The target is a DUF1801 domain-containing protein from a Saprospiraceae bacterium.

Target sequence: MAMKSVPATIEDYLNPLPDLVRMRMQQVAHTILEVCPEAQPTIQYGMPTFIWKGKVLIHYAAYKKHLGIYPVPTSGTDLVDLFKGYKTSGKGTIQFPLAENLPVELLREIIRYRMDLIQSKSNS

Starting minibinder sequence: MSKKKREALAIVEDIVRRFKEKGDIEAAEEFSLLYDVVEEAEDEDIDDLIESFKEEGIKALNN

The predicted pose of the binder on its target:
């Protein structure tokens, strides 16, 4: 019998997921750590989160038909042009459909953008 | 939209408004992402999200 509760760790969040979904979420985490090895995993707002330099680097969550990635830019950067073909909220969410392979290169660009933003706020 | 989701959205709106009233625009923007989280969540997960939002939002507002 599955019990619903706020997960304490990313592993606890992932364990009840279907195999494909769990593997996709693990792929997100591996990509984050590849680009940002010092990022620290946690749960925030009930979902997997990586923290870097005391700031949220990325939240990511599994839903019925997609993964949600937060936060992404809505304007002011060429990165937004790469979101073409993906559903976005206009408020800082991009959706990666589970029916498609994870766009690892786009995810790397999102992580790099987030790192640059966090670094610039730390230095200014 | 379910009654639980409407409740969760109202909590997010309240927290975002209170950050804006304090002039903490960065926190207001951070919490605004939770609108999308609520919209996408399953109804069975909403009560846990509400608890999480209240605890983290209240703690952040009081700092």
């Amino acid at each position: 019998m599955a019990m619903k509760s706020v997960p304490a760790t990313i592993e606890d969040y992932l364990n009840p997921l279907p195999d494909l979904v769990r593997m996709r979420m693990q792929q997100v985490a591996h990509t984050i750590l590849e680009v940002c090895p010092e990022a620290q995993p946690t749960i925030q707002y009930g979902m997997p989160t990586f923290i870097w330099k005391g700031k949220v680097l990325i939240h990511y969550a599994a839903y019925k038909k997609h993964l949600g990635i937060y936060p992404v830019p809505t304007s002011g950067t060429d990165l937004v042009d790469l979101f073409k073909g993906y559903k976005t909220s206009g408020k800082g969410t991009i959706q990666f459909p589970l029916a498609e392979n994870l766009p690892v290169e786009l995810l790397r660009e999102i992580i790099r953008y987030r790192m640059d933003l966090i670094q610039s706020k730390s230095n200014s | 939209m379910s009654k639980k989701k409407r409740e969760a959205l109202a909590i997010v709106e309240d927290i975002v408004r209170r950050f804006k009233e304090k002039g903490d625009i960065e926190a207001a923007e951070e919490f605004s992402l939770l609108y999308d989280v609520v919209e996408e969540a399953e109804d069975e997960d909403i009560d846990d999200l509400i608890e999480s939002f209240k605890e983290e939002g209240i703690k952040a507002l009081n700092n």

Every structure and binding effect described here comes from computation, not measurement.

What does Glu26→Gln/Ala41→Asp do to the starting binder? Predicted binding is essentially unchanged. Gln26, in helix 2, gives up a salt bridge with target Lys121, while Asp41, in the following loop, only grazes target Tyr63, as alanine did. The salt bridge therefore seems dispensable. The starting design remains the parent sequence, the best so far, on which each variant is built.

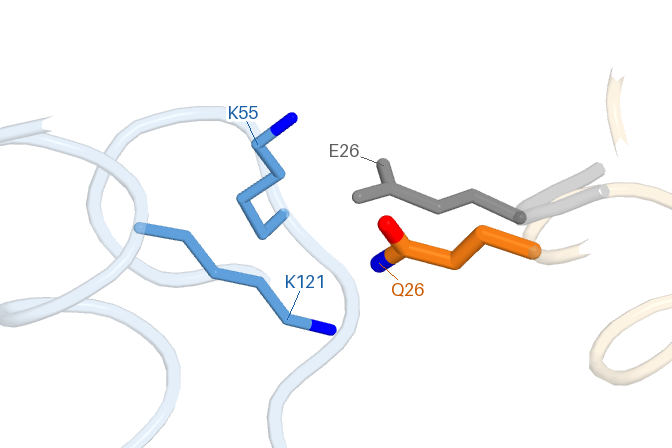
Glu26→Gln near target Lys55 and Lys121, with the old side chain gray, the new one orange and target residues blue. These views use one predicted model apiece and draw its polar contacts as dashes; the text goes by what most predictions agree on, which may be fewer bonds.

How does the binder fare with Glu26→Met/Glu56→Met? The modelled interaction gets weaker, and the variant cannot be placed reliably. Methionine can neither pair with target Lys121 nor reproduce the polar character of Glu56, which lies in helix 3 against target Tyr45. Since position 26 tolerated losing its charge, suspicion falls on Met56, but neither substitution is tested alone.

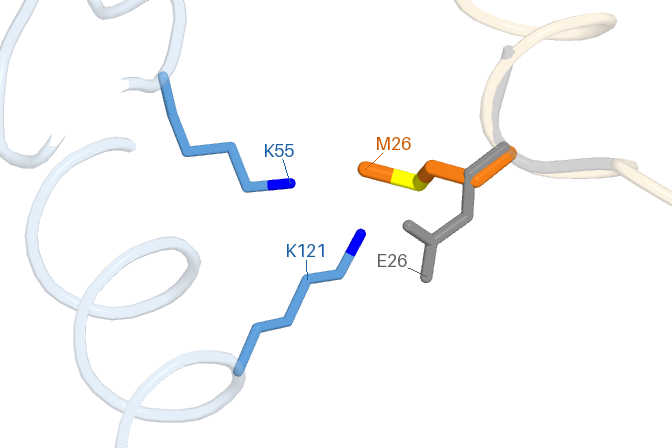
Glu26→Met overlaid on the parent's pose, with target Lys55 and Lys121.

What follows from Leu33→Val in helix 2? Computed binding stays about level. Leucine brushes target Tyr70, and the shorter valine makes similarly faint contact with His59, Tyr70 and Pro71. Elsewhere, binder Glu56 gains contact with target Gln44, and Glu40 loses its hydrogen bond to target His66. The parent sequence stays.

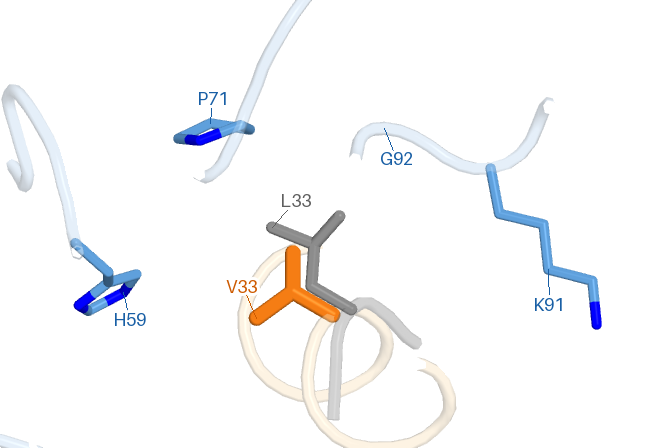
Leu33→Val with target His59, Pro71, Lys91 and Gly92.

What is the effect of Glu42→Asp in the loop after helix 2? It makes little difference to predicted binding and is not kept. Aspartate, one carbon shorter, still rests against target Lys64 but no longer forms the salt bridge. Exposed charge pairs compete with water, which may explain why this one matters so little.

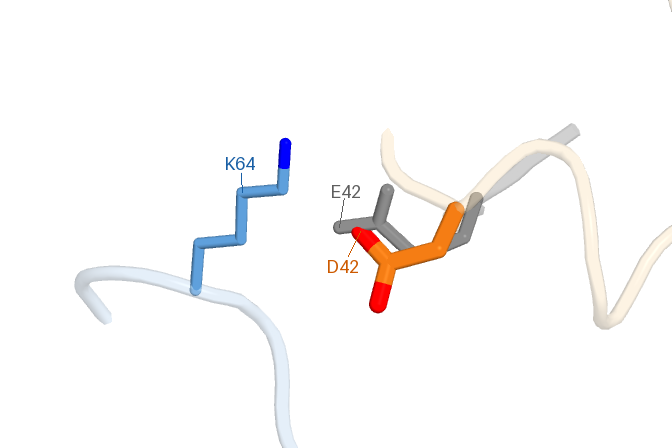
Asp42 replacing glutamate beside target Lys64.

Where does Asp36→Ile/Phe53→Tyr leave the design? It underperforms in silico, with no dependable binding pose. In the parent sequence, Asp36 of helix 2 hydrogen-bonds to target Ser89 and Thr93, which an isoleucine side chain cannot do. Tyr53 adds a hydroxyl to a helix 3 ring that sits against target Tyr45. The lost hydrogen bonds are a plausible cause, though either substitution could contribute.

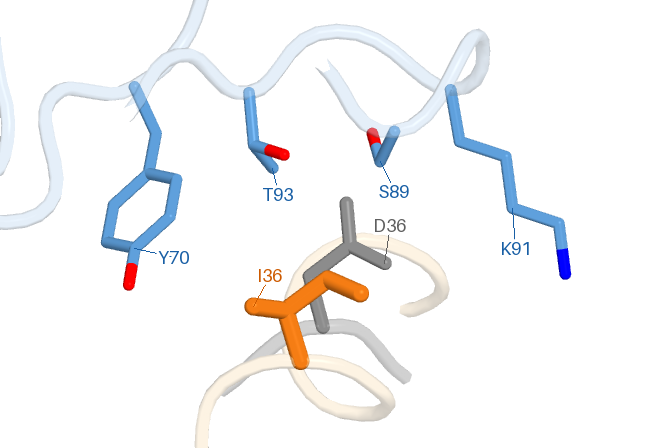
Asp36→Ile with target Tyr70, Ser89, Lys91 and Thr93.

What happens with Phe31→Trp in helix 2? The modelled interaction holds roughly steady. Tryptophan leans on target Tyr45 as phenylalanine did, while binder Ser52 loses contact with that tyrosine. The larger ring apparently fits without adding anything, so it is not carried forward.

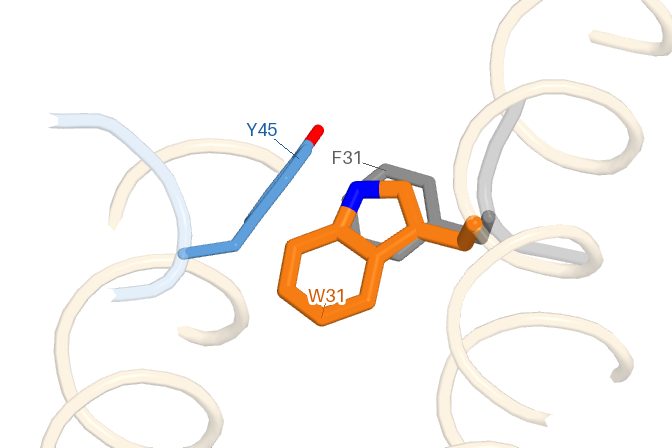
Phe31→Trp beside target Tyr45.

How does the loop substitution Ala41→Phe turn out? It is predicted to weaken binding, and the model finds no convincing placement. Alanine only skims target Tyr63. Because the smaller aspartate was tolerated here, a bulky ring may crowd the interface or disturb the binder's loop.

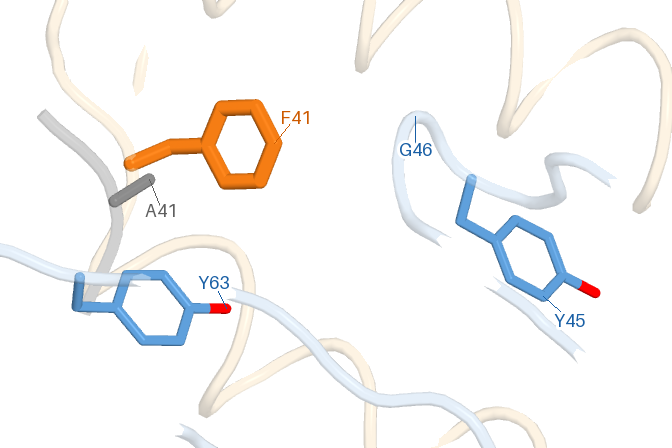
Ala41→Phe with target Tyr45, Gly46 and Tyr63.

What comes of Asp36→Glu/Glu40→Leu, both in helix 2? Computed binding goes down, and the pose becomes uncertain. Glu36 keeps the charge but extends it, perhaps overshooting target Ser89 and Thr93. Leu40 cannot make the hydrogen bonds that Glu40 forms with target His66, Tyr70 and Gln95. This polar patch probably needs well-placed partners, although the two effects cannot be separated.

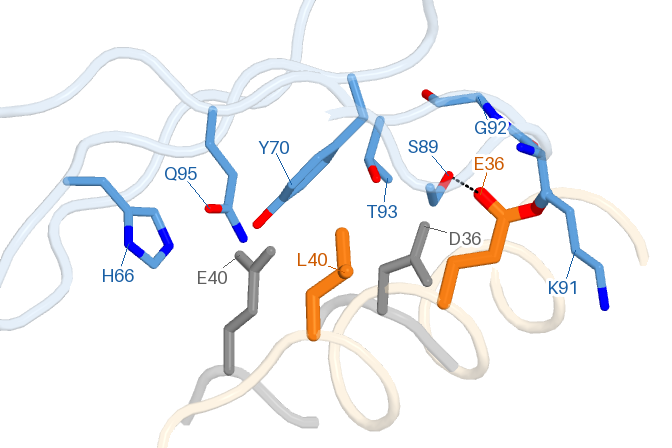
Asp36→Glu/Glu40→Leu with target His66, Tyr70, Ser89, Thr93 and Gln95.

How does Val37→Glu/Glu44→Asp compare with the parent sequence? Predicted binding is reduced, and no trustworthy complex emerges. Val37, in helix 2, nestles against target Met47 and Tyr70, whereas Glu44, in helix 3, has no persistent target contact. Burying a charge against those largely nonpolar side chains would be costly, making Glu37 the likelier cause.

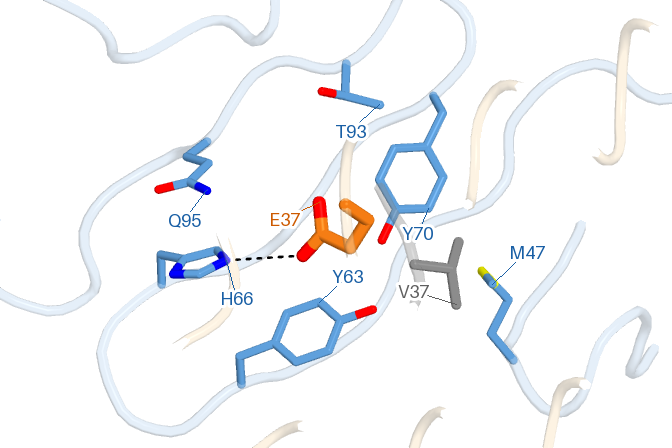
Val37→Glu with target Met47, Tyr70 and neighboring residues.

What does Phe31→Met do in helix 2? This substitution is predicted to strengthen binding, and the variant becomes the parent sequence. Methionine contacts target Tyr45, just as phenylalanine and tryptophan did, so the contacts alone do not explain the gain. A flexible, sulfur-containing chain may settle against the tyrosine more comfortably than either rigid ring.

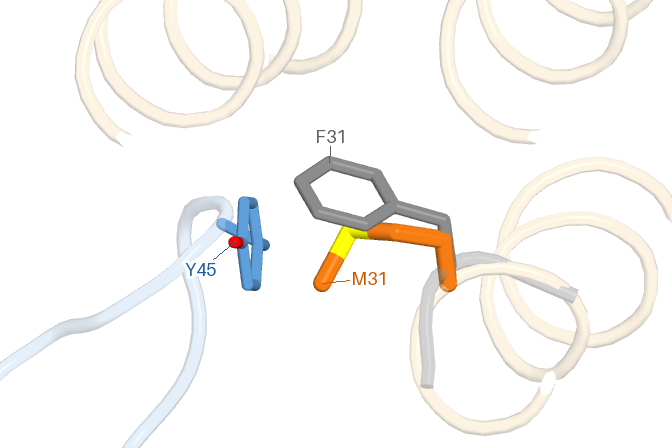
Met31 in place of phenylalanine, next to target Tyr45.

What is the result of Phe53→Tyr/Gly57→Lys in helix 3? The variant underperforms in silico and lacks a reliable pose. Phe53 lies against target Tyr45, and Gly57 just reaches the same residue. The added hydroxyl or the long, charged lysine could crowd that ring, but this variant cannot tell them apart.

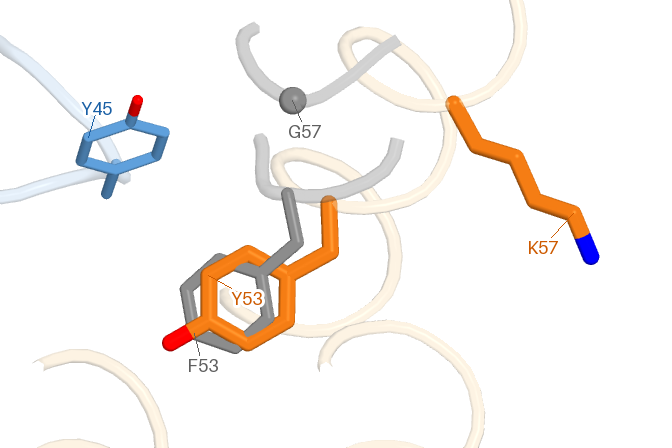
Phe53→Tyr/Gly57→Lys around target Tyr45.

How does Leu33→Phe/Phe53→Tyr perform? Predicted binding is about the same, so the parent sequence is retained. Leu33 now contacts target Tyr70, Pro71 and Gly92; phenylalanine instead meets Met47, His59 and Tyr70, and its backbone hydrogen-bonds to that of Lys91. Binder Glu30 gains a salt bridge with target Arg114, but Glu40 loses its hydrogen bond to Tyr70. Tyr53 stays against target Tyr45. Unless Phe33 is compensating, this points to Ile36 and Lys57 as the trouble in the earlier Tyr53 variants.

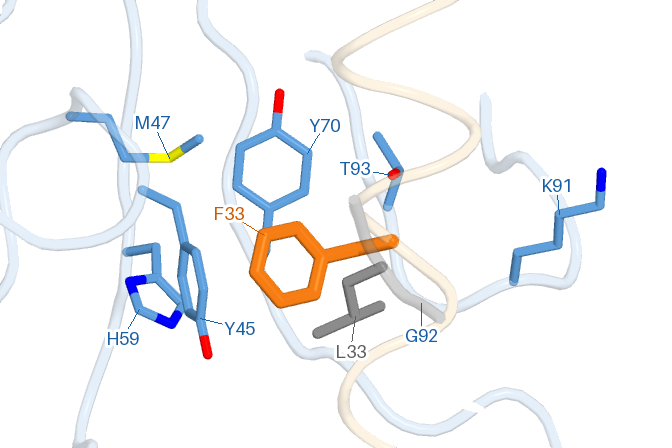
Leu33→Phe with target Met47, His59, Tyr70 and Lys91.

What happens when helix 2 carries Glu26→Lys/Asp36→Glu? The modelled interaction weakens, leaving the binder's position in doubt. Lys26 puts a positive charge where glutamate paired with target Lys121, and Glu36 lengthens the side chain that bonds to target Ser89 and Thr93. Every replacement of Asp36 has accompanied a loss, suggesting that its short reach and polarity matter, though it is never changed alone.

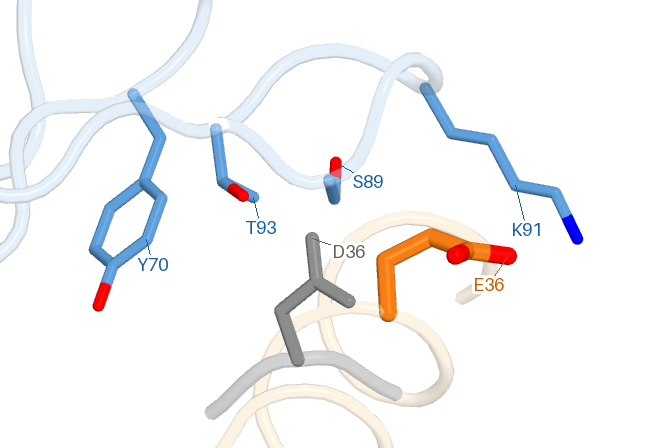
Asp36→Glu with target Tyr70, Ser89, Lys91 and Thr93.

What does Glu40→Gln/Asp48→Val bring? Computed binding goes up sharply, and this becomes the parent sequence. Gln40 keeps glutamate's contacts with target Tyr63 and His66 and its hydrogen bonds to Tyr70 and Gln95, while restoring the bond to His66. A neutral amide can both donate and accept hydrogen bonds, and costs less to bury than a carboxylate.

In helix 3, Asp48 touched target Lys4 and Ser5, whereas valine covers the stretch from Met3 to Val6. Binder Glu44 now meets target Ala2, and Asp45 hydrogen-bonds to the backbone of Met3. A nonpolar side chain plausibly helps hold the target's N-terminal segment, but either substitution could account for the gain.

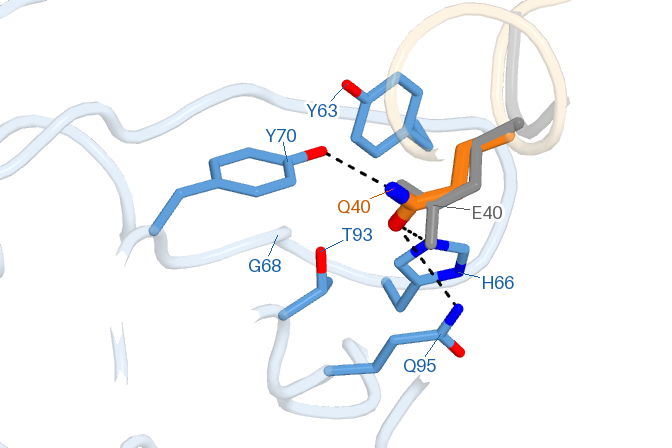
Glu40→Gln with target Tyr63, His66, Tyr70 and Gln95.

How does Leu34→Asn/Ser52→Ala affect the design? The variant outperforms in silico and takes over as the parent sequence. Asn34, in helix 2, keeps leucine's contact with target Tyr45, and Ala52, in helix 3, keeps serine's contacts with Val6 and Tyr45. Binder Glu26 switches its salt bridge from target Lys121 to Lys55, while Leu33 leaves target Gly92 and Val48 leaves Lys4. Alanine favors helices and may suit its nonpolar neighbors, but the contacts do not reveal which substitution helps.

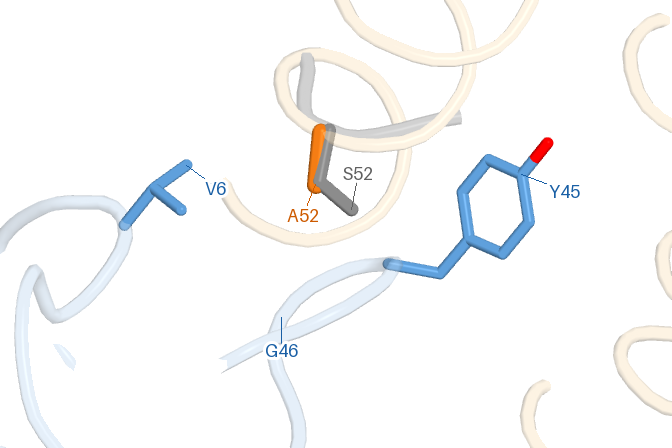
Ser52→Ala with target Val6, Tyr45 and Gly46.

What is the effect of Phe19→Ile in helix 1? Predicted binding is reduced. Phenylalanine only grazes target Tyr45, and isoleucine has no lasting target contact. Binder Gln40 loses its hydrogen bond to target Tyr70, Glu56 loses one to the Tyr45 backbone, and Glu26 returns to Lys121. Such scattered changes suggest that Phe19 helps position the helices that do the binding.

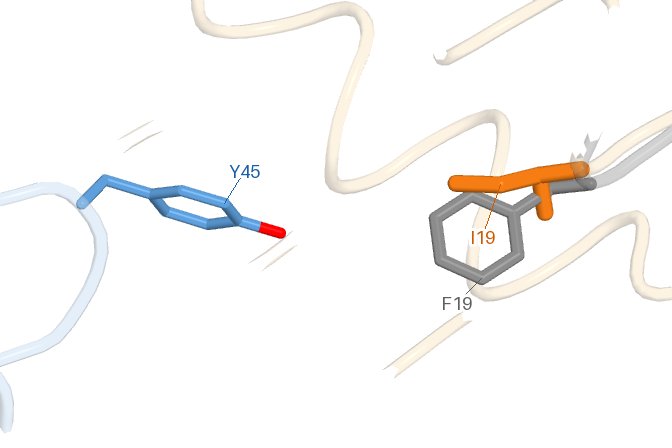
Phe19→Ile near target Tyr45.

What follows from Ala41→Arg/Glu44→Pro? The modelled interaction gets much weaker. Arg41 presses on target Tyr63 and hydrogen-bonds to Tyr13 and the backbone of Ala62, far more than alanine did. However, Pro44 still touches target Ala2 but lacks glutamate's hydrogen bond to its backbone. Binder Gln40 also loses its bond to target Tyr70, and Glu26 and Glu42 lose contact with Lys55 and Lys64. Arginine's bulk or proline's rigidity may shift the binder, showing that new contacts need not add up to a better interface.

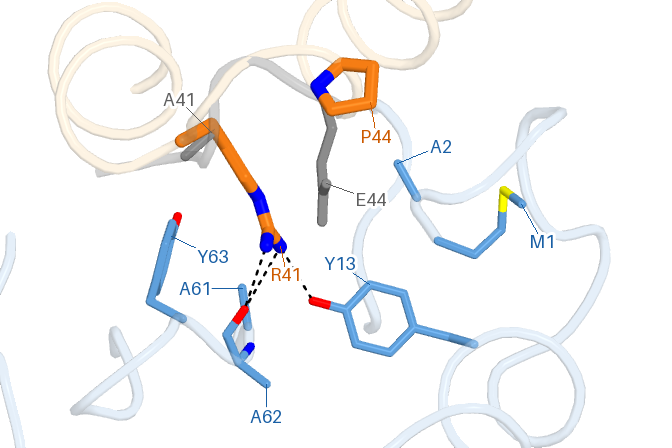
Ala41→Arg/Glu44→Pro with target Ala2, Tyr13, Ala62 and Tyr63.

The best design overall carries Phe31→Met/Leu34→Asn/Glu40→Gln/Asp48→Val/Ser52→Ala. Its predicted binding is far stronger than that of the starting design, and its interface is modelled with confidence.

Final sequence: MSKKKREALAIVEDIVRRFKEKGDIEAAEEMSLNYDVVEQAEDEDIDVLIEAFKEEGIKALNN

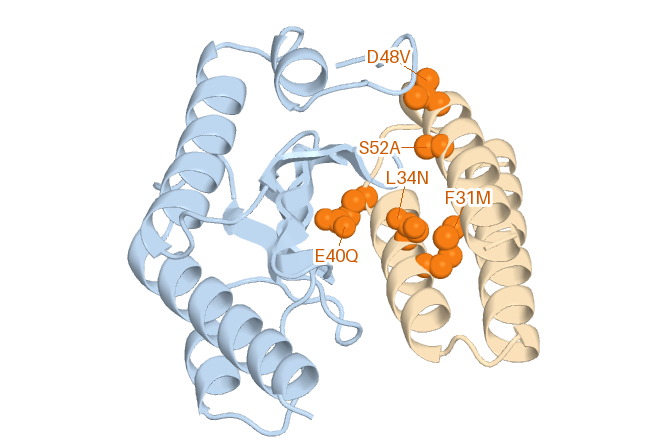
The final complex, with the target pale blue, the binder pale orange and the substituted side chains as orange spheres.

The predictions favor a binder that surrounds target Tyr45 using helices 2 and 3: flexible Met31, Asn34, small Ala52, an aromatic ring at 53, and Glu56 bonding to the tyrosine's backbone. Along helix 2, they favor a short acid at 36 for target Ser89 and Thr93, a small nonpolar residue at 37 for Met47 and Tyr70, and a hydrogen-bonding amide at 40 for His66 and Tyr70. The target's N-terminal segment is best met by nonpolar Val48, with Glu44 and Asp45 bonding to its backbone. Several of these preferences rest on paired substitutions and are correspondingly tentative.

Position 33 accepts nonpolar side chains of various sizes, and the salt bridges from 26 and 42 appear optional. The predictions argue against shrinking Phe19 or putting a bulky residue at 41 and, less directly, against replacing Asp36, a charge at 37, leucine at 40, proline at 44, methionine at 56 and lysine at 26 or 57.